# Mutational analysis of a minibinder against a nuclear transport factor 2 family protein

The target, a bacterial nuclear transport factor 2 family protein: MFFQSAQGATPKDNAALVTDYLHALFFDKDLNAVEQYWGTQMIQHNPTLPDGHAVLRQIIGKLGPDFKYEQGLTMNKGNFVMVHGRYTGWGPKPMVGVDIFRIENGKVVEHWDVLQEEVPADKSPNGHAMFPAK

The starting design, a 76-residue helical minibinder: NQFAKDAKKLVRREIAKAEEEGEEAFKELLEQALEQAENYEDDPEDEDARSRLRQYLQRASMVLGGEFYDLYEQMQ

The two are predicted to dock like this:
Amino acid sequence: MFFQSAQGATPKDNAALVTDYLHALFFDKDLNAVEQYWGTQMIQHNPTLPDGHAVLRQIIGKLGPDFKYEQGLTMNKGNFVMVHGRYTGWGPKPMVGVDIFRIENGKVVEHWDVLQEEVPADKSPNGHAMFPAK
Amino acid sequence: NQFAKDAKKLVRREIAKAEEEGEEAFKELLEQALEQAENYEDDPEDEDARSRLRQYLQRASMVLGGEFYDLYEQMQ
């Protein structure tokens, strides 16, 4: 077996893969991105969502014209990628959170998230914004 | 409990829309939300049912908008 990157994705490659996925899904609104980037396995840890591709496709298909996702700090450890991000237009209040993806054989196979309503810096006791982290 | 009844009415409306549009997976997600609203209606002192319903309302407001958010905010 060769030692070159062809034998597997590096941590940087996994972050690039997730970045491409999020762009295709949220910016391009390409519903085929779900099938293109996810493996046959789609394990969901969001406590209000079932496993599988179908619910994600239908949720993304309902995004309105005002929806916007902003990708921030993206980090990886082994087969995991963590993405700090901001969602606007997906409801009456902006949301800030972290999405976590596990990558296996160049495919997304598992997802977690933690989301919180955004509080503007001028309404926070510390005066600092929730997003971005840099 | 009138809050749980209000939540059930809203969720049932969205279930009917999802069914009409053939959105079976989204309908099943909404049916889970309905179950939590029913659990809360049956036992208003069930803190787990209340917490779960609140989670569903918050997440639904991200996709379905203001009426769900209004209910979520009332539970605070």
């Amino acid at each position: 077996m060769f030692f070159q990157s062809a034998q597997g994705a590096t941590p940087k490659d996994n972050a690039a893969l997730v970045t491409d996925y999020l762009h295709a899904l949220f910016f391009d609104k390409d519903l085929n991105a779900v099938e293109q980037y996810w493996g046959t396995q789609m394990i969901q840890h969001n406590p209000t969502l079932p496993d599988g591709h179908a619910v994600l496709r239908q949720i993304i298909g309902k995004l309105g014209p005002d929806f916007k996702y902003e990708q921030g700090l993206t980090m990886n450890k082994g087969n995991f990628v963590m993405v700090h991000g901001r969602y606007t237009g997906w409801g009456p209040k902006p949301m800030v959170g972290v999405d976590i993806f596990r990558i296996e054989n160049g495919k997304v196979v598992e997802h977690w998230d933690v989301l919180q309503e955004e509080v503007p810096a001028d309404k926070s006791p510390n005066g600092h914004a929730m997003f971005p982290a840099k | 409990n009138q809050f749980a009844k209000d939540a059930k009415k809203l969720v049932r409306r969205e279930i009917a829309k999802a069914e009409e549009e053939g959105e079976e997976a989204f309908k099943e997600l909404l049916e889970q939300a309905l179950e939590q609203a029913e659990n809360y209606e049956d036992d208003p002192e069930d803190e787990d049912a209340r917490s779960r319903l609140r989670q569903y309302l918050q997440r639904a407001s991200m996709v379905l908008g203001g009426e769900f958010y209004d209910l979520y905010e009332q539970m605070q």

The site comprises a target helix bearing Ala54, Val55, Gln58, Ile59 and Lys62, a loop spanning Asn46 to Pro50, and a patch around Trp90 and Met95. The binder meets the target helix mainly through helix 2 and the residues just before it, while helix 3 reaches both the loop and the patch.

All structures and binding outcomes here are computed predictions, not experimental measurements. Each trial mutates the template, the best design so far, and is compared with it. Only improvements are carried forward.

## 1. Glu24Tyr

Glu24Tyr is predicted to leave binding about the same. Either side chain at this helix 2 position only grazes the target's Gln58.

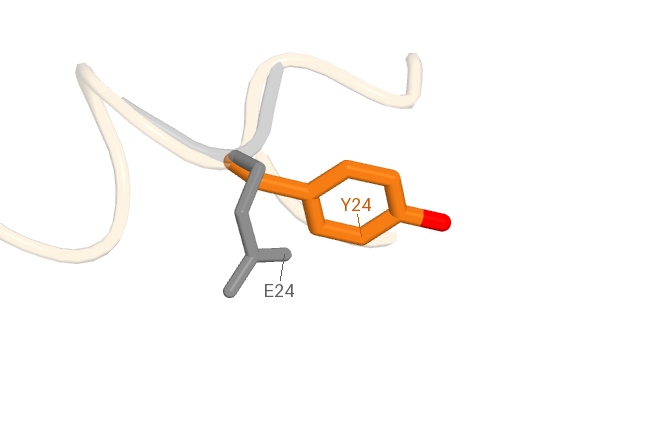
Glu24Tyr, with the old side chain gray and the new one orange; target residues, blue in other close-ups, are too distant to appear. Throughout, dashed lines are the polar contacts of just the one model drawn; the text follows the consensus of the predictions, so the two can differ.

## 2. Phe26Leu

Phe26Leu is predicted to diminish binding sharply. Phe26, in helix 2, rests against the target's Gln58, Ile59 and Lys62 and makes a backbone hydrogen bond to Gln58. The mutant cannot be placed reliably, suggesting that leucine, though hydrophobic, cannot cover this surface as the broad ring does.

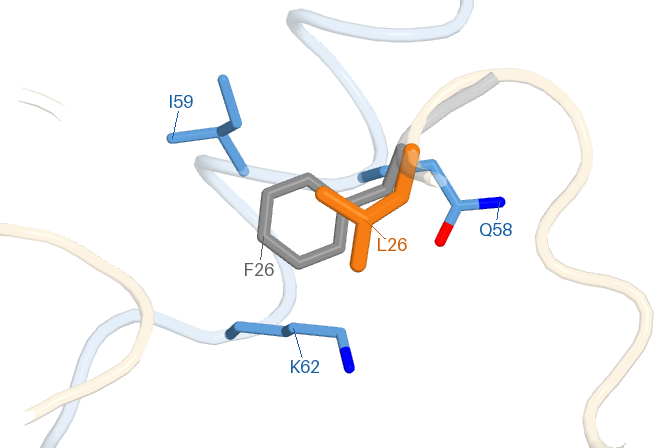
Phe26Leu with target residues Gln58, Ile59 and Lys62.

## 3. Arg59Lys

Predicted binding holds steady with Arg59Lys. From helix 3, arginine hydrogen-bonds to the target's Asn46, leans on Thr48 and forms a salt bridge with Asp113. Lysine merely brushes that Asn46 loop, so arginine's polar contacts appear dispensable.

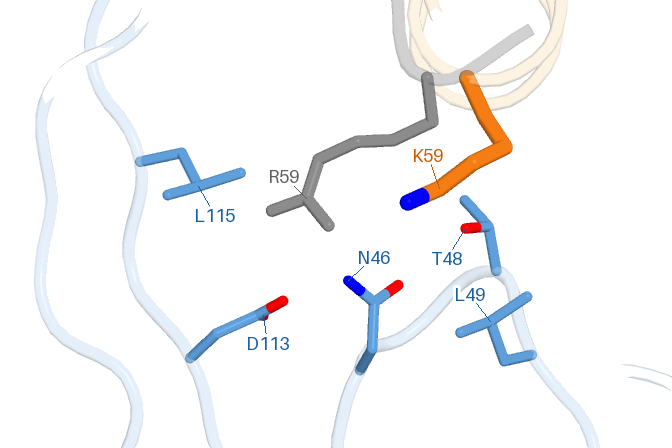
Arg59Lys near the target's Asn46, Thr48 and Asp113.

## 4. Ala25Asp

Ala25Asp is predicted to diminish binding. Ala25, in helix 2, nestles against the target's Ala54 and Val55, with a backbone hydrogen bond to Gln58. Aspartate yields no dependable complex, plausibly because burying a charge against nonpolar residues is costly.

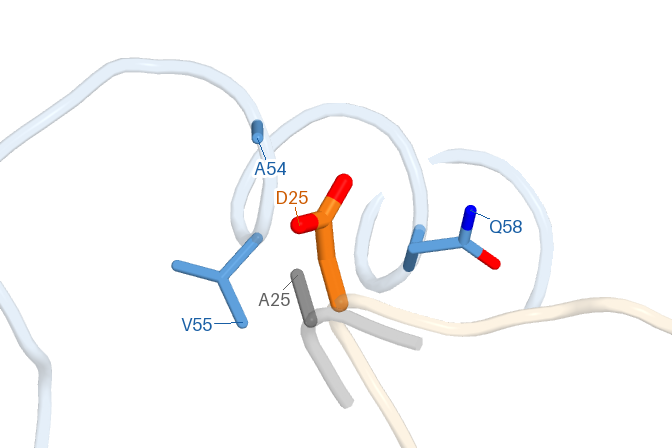
Ala25Asp with target residues Ala54, Val55 and Gln58.

## 5. Ala25Phe/Phe26Glu/Tyr56Leu

Together, Ala25Phe/Phe26Glu/Tyr56Leu greatly diminish predicted binding. They add bulk opposite the target's Ala54 and Val55, put a charge by its Ile59, and remove the ring against its Thr48. The binder's placement becomes uncertain, and no single mutation can be blamed.

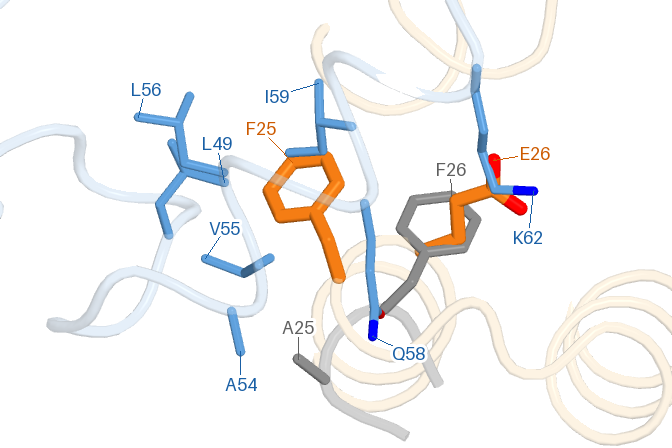
Ala25Phe/Phe26Glu overlaid on the template's pose, near the target's Ala54, Val55 and Ile59.

## 6. Tyr69Phe

Tyr69Phe makes little difference to predicted binding. Both rings reach from helix 4 to the target's Pro92 and Lys93, so the hydroxyl seems unnecessary.

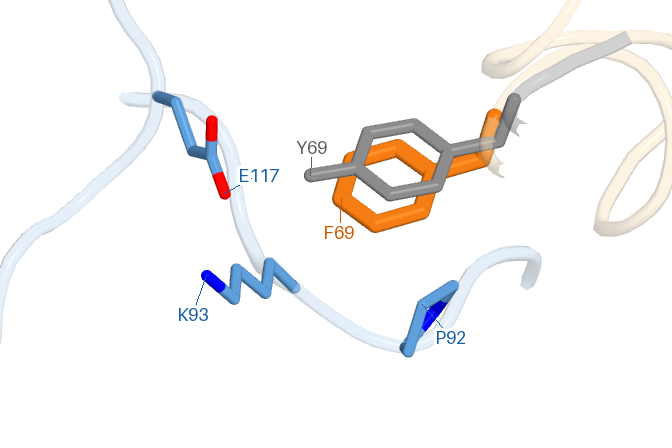
Tyr69Phe with target residues Pro92, Lys93 and Glu117.

## 7. Glu23Ser

Binding is predicted to diminish with Glu23Ser. This loop glutamate lies along the target's Gln58 and forms a salt bridge with Lys62. Serine has neither its reach nor its charge, which may explain why no clear binding mode emerges.

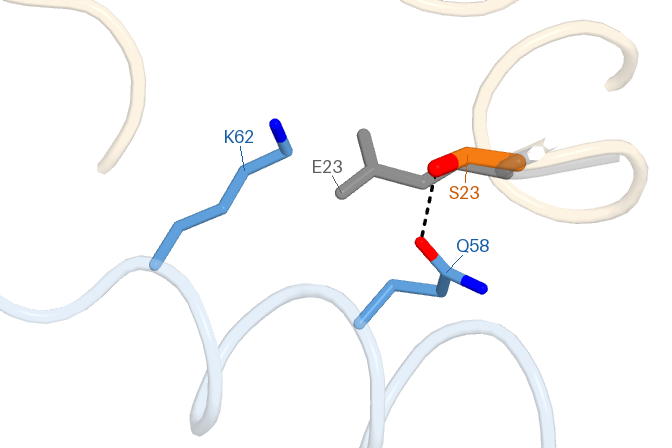
Glu23Ser beside the target's Gln58 and Lys62.

## 8. Met62Arg

Met62Arg is predicted to diminish binding severely. Met62, in helix 3, sits against the target's Trp90 and Met95 and makes a backbone hydrogen bond to Trp90. The mutant has no reliable placement, probably because this hydrophobic patch accommodates a charge poorly.

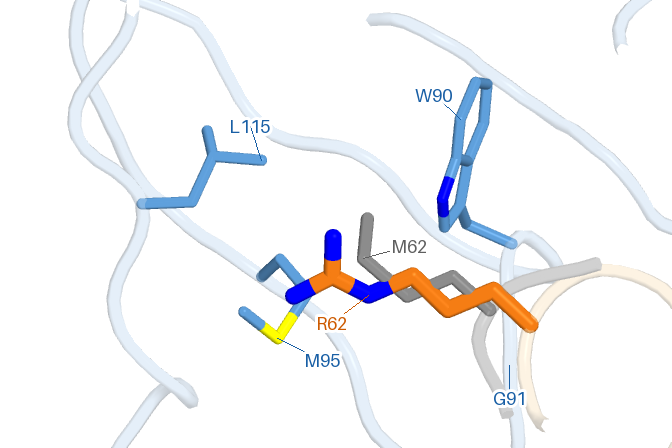
Met62Arg near the target's Trp90, Met95 and Leu115.

## 9. Arg52Met

With Arg52Met, predicted binding is essentially unchanged. The helix 3 arginine hydrogen-bonds to the backbone of the target's Pro47, whereas methionine only skims that residue. The bond apparently contributes little.

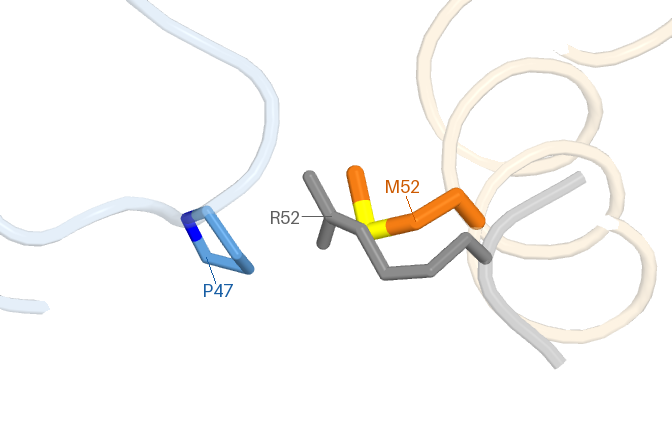
Arg52Met beside the target's Pro47.

## 10. Gly65Trp

Gly65Trp strongly diminishes predicted binding. This loop glycine has no lasting target contact, so lost contacts do not explain why the complex becomes ill-defined. Tryptophan may crowd the interface, or the loop may need glycine's backbone freedom.

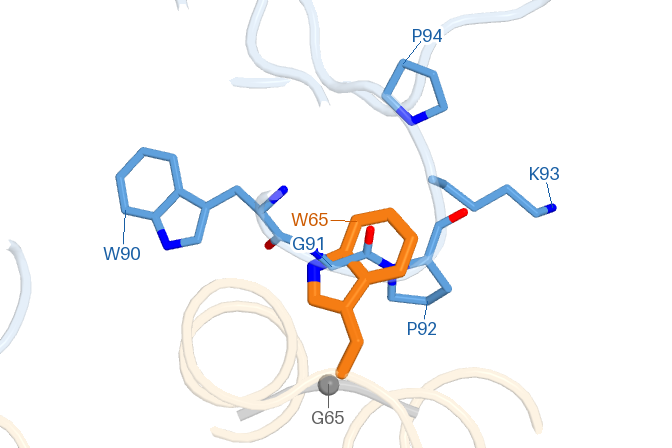
Gly65Trp overlaid on the template's pose, beside target residues Trp90 to Pro94.

## 11. Gln32Arg

Gln32Arg is predicted to be neutral. The helix 2 glutamine has no persistent partner on the target, while arginine reaches the target's Pro50 without evident benefit.

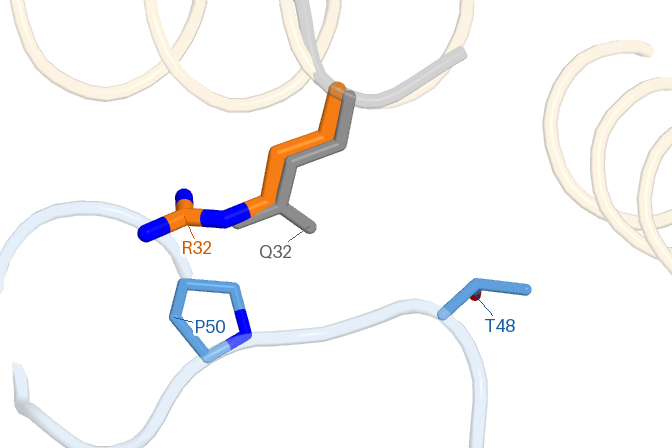
Gln32Arg with target residues Thr48 and Pro50.

## 12. Phe26Val/Tyr56Glu/Arg59Phe

Phe26Val/Tyr56Glu/Arg59Phe is predicted to diminish binding. The rings facing the target's Ile59 and Thr48 disappear, as does the charge paired with its Asp113, and no trustworthy complex results. Losing Phe26 is a plausible cause, given trial 2, but is not isolated here.

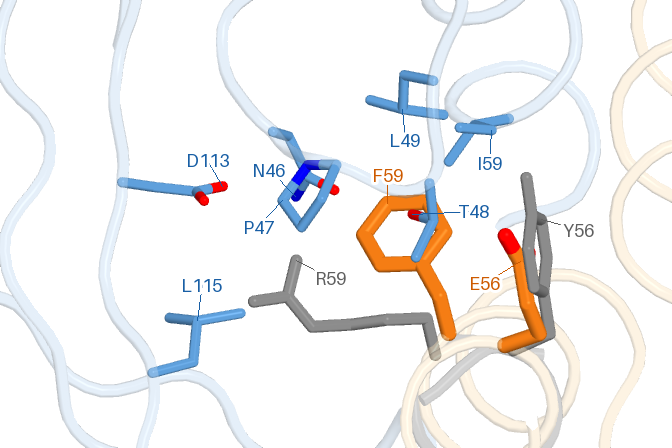
Tyr56Glu/Arg59Phe near the target's Asn46, Thr48 and Asp113.

## 13. Glu23Asp/Arg52Tyr/Arg59Asn

Glu23Asp/Arg52Tyr/Arg59Asn diminishes predicted binding by a wide margin. The partners of the target's Lys62, Pro47 and Asp113 all change at once, and without a dependable structure the contacts cannot show which matters most.

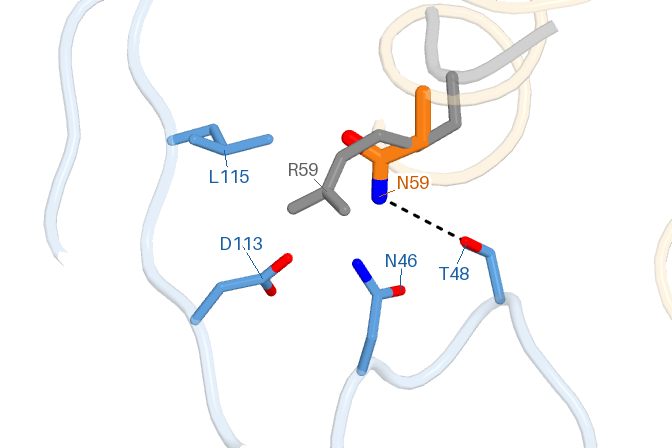
Arg59Asn near the target's Asn46, Thr48 and Asp113.

## 14. Glu24Met

Glu24Met has no appreciable predicted effect. Like glutamate and tyrosine, methionine makes only glancing contact with the target's Gln58, suggesting a tolerant position at the rim.

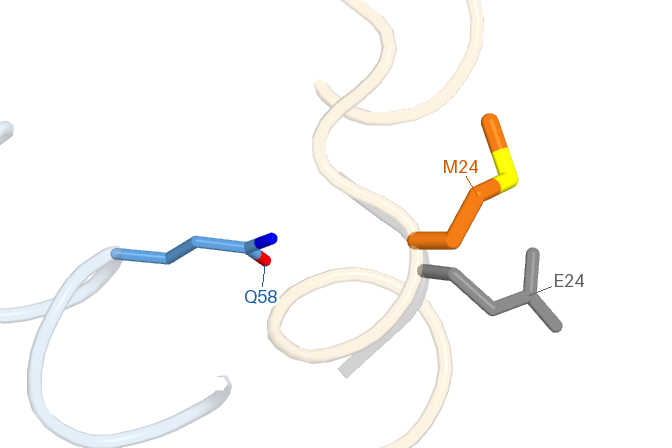
Glu24Met beside the target's Gln58.

## 15. Arg59Thr

Arg59Thr is predicted to boost binding and enters the template. Threonine trades arginine's bonds with the target's Asn46 and Asp113 for a hydrogen bond to Thr48. The binder's Val63 gains contact with target Ile59, while its Leu29 leaves target Leu49 and Val55. Lysine caused some of the same shifts without benefit, so the compact side chain and its new bond are the likelier explanation.

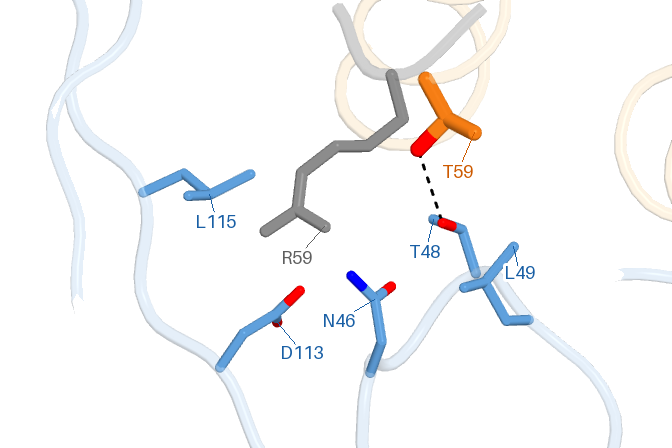
Arg59Thr near the target's Asn46, Thr48 and Asp113.

## 16. Phe26Leu

On the Thr59 template, Phe26Leu is predicted to diminish binding. Leucine keeps the backbone hydrogen bond to the target's Gln58 but loses the close fit against Gln58, Ile59 and Lys62, supporting a role for the ring itself.

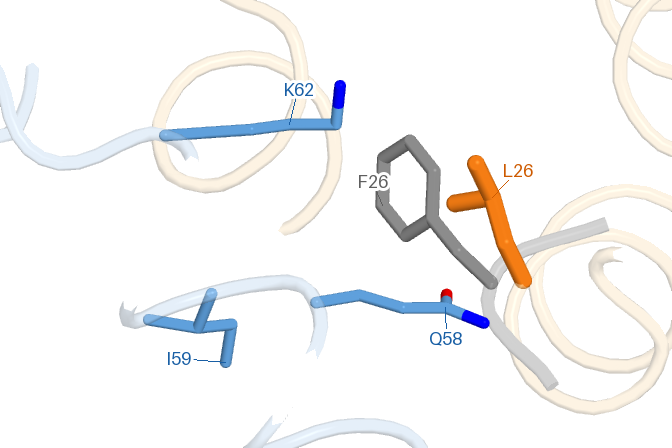
Phe26Leu beside the target's Gln58, Ile59 and Lys62.

## 17. Arg52Leu

Arg52Leu boosts predicted binding and joins Arg59Thr in the template. Leucine gives up the hydrogen bond to the target's Pro47 but stays against that residue. Elsewhere, the binder's Met62 gains target Tyr87, and its Tyr72 gains target Met95. Branched leucine may fit the proline better than methionine, although methionine was tried on an earlier template.

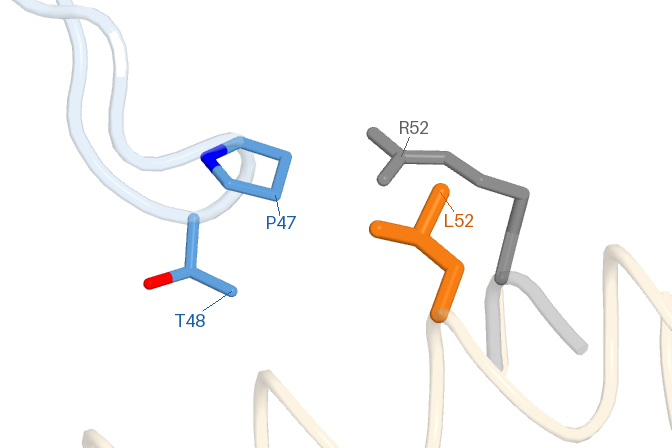
Arg52Leu with target residues Pro47 and Thr48.

## 18. Ala16Glu/Leu57Phe/Ala60Leu

Ala16Glu/Leu57Phe/Ala60Leu is predicted to boost binding, and all three mutations are retained. Position 16 in helix 1 and positions 57 and 60 in helix 3 lack stable target contacts before and after. However, the binder's Ser61 gains a hydrogen bond to the backbone of target Trp90, while its Glu73 approaches the like-charged target Glu117. The effect seems indirect, perhaps through repacking of the binder, and cannot be assigned to one mutation.

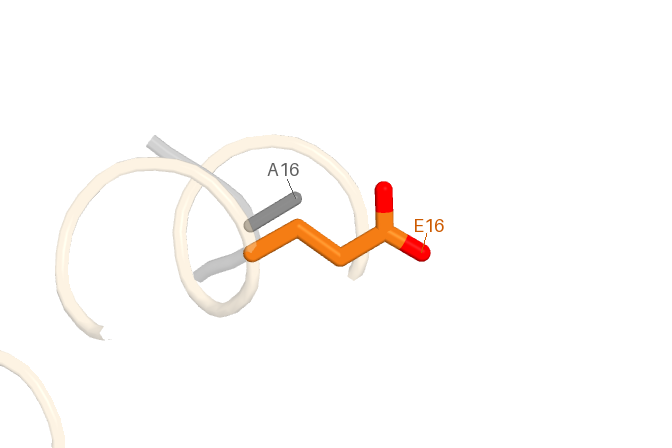
Ala16Glu, with no target residue near enough to show.

## 19. Glu23Asp

Predicted binding diminishes with Glu23Asp. Aspartate preserves both the contact with the target's Gln58 and the salt bridge to Lys62, so local contacts do not explain the result. The binder's Ser61 loses its bond to target Trp90, and its Tyr72 leaves target Met95, hinting that the shorter side chain shifts the whole binder.

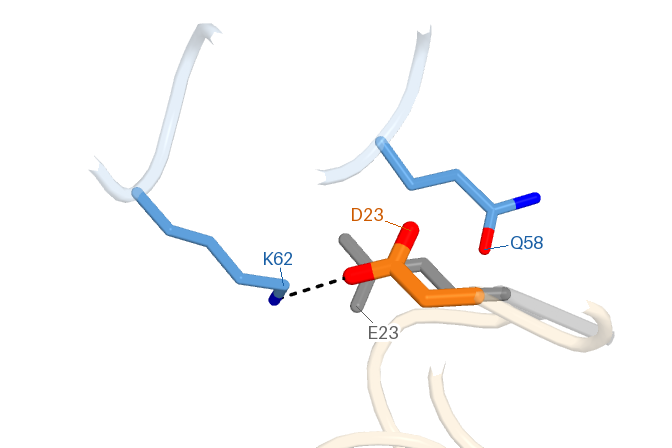
Glu23Asp beside the target's Gln58 and Lys62.

## The final design and the target's preferences

The best design, from trial 18, carries Ala16Glu/Arg52Leu/Leu57Phe/Arg59Thr/Ala60Leu: NQFAKDAKKLVRREIEKAEEEGEEAFKELLEQALEQAENYEDDPEDEDARSLLRQYFQTLSMVLGGEFYDLYEQMQ

It is predicted to bind far better than the starting design, and its interface is modelled with confidence.

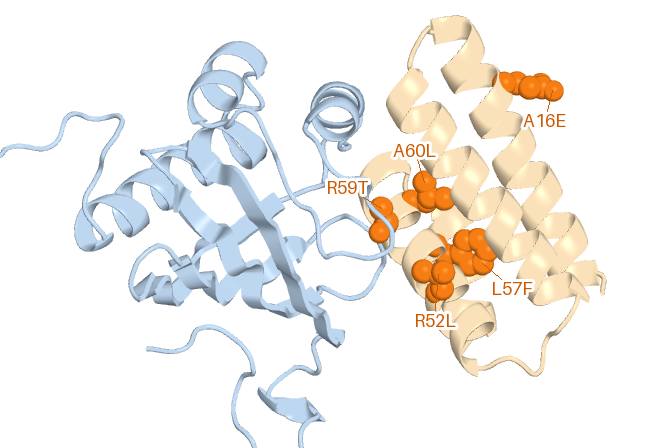
The final complex, with the target pale blue, the binder pale orange and the mutated side chains as orange spheres.

Against the target helix, the predictions favor a small Ala25, an aromatic Phe26 and the full reach of Glu23, which shares the target's Lys62 with the binder's Glu21. At the target's Pro47 and Thr48, they favor nonpolar Leu52 and short, hydrogen-bonding Thr59 over arginines. Around the target's Trp90, they favor hydrophobic Met62, accompanied by the binder's Ser61, Tyr69 and Tyr72. Away from the interface, Glu16, Phe57 and Leu60 are favored as a set.

Binder positions 24, 32 and 69 tolerate the substitutions tried. The predictions argue against aspartate at 25, arginine at 62, a smaller side chain at 23 or 26, and a bulky replacement for Gly65.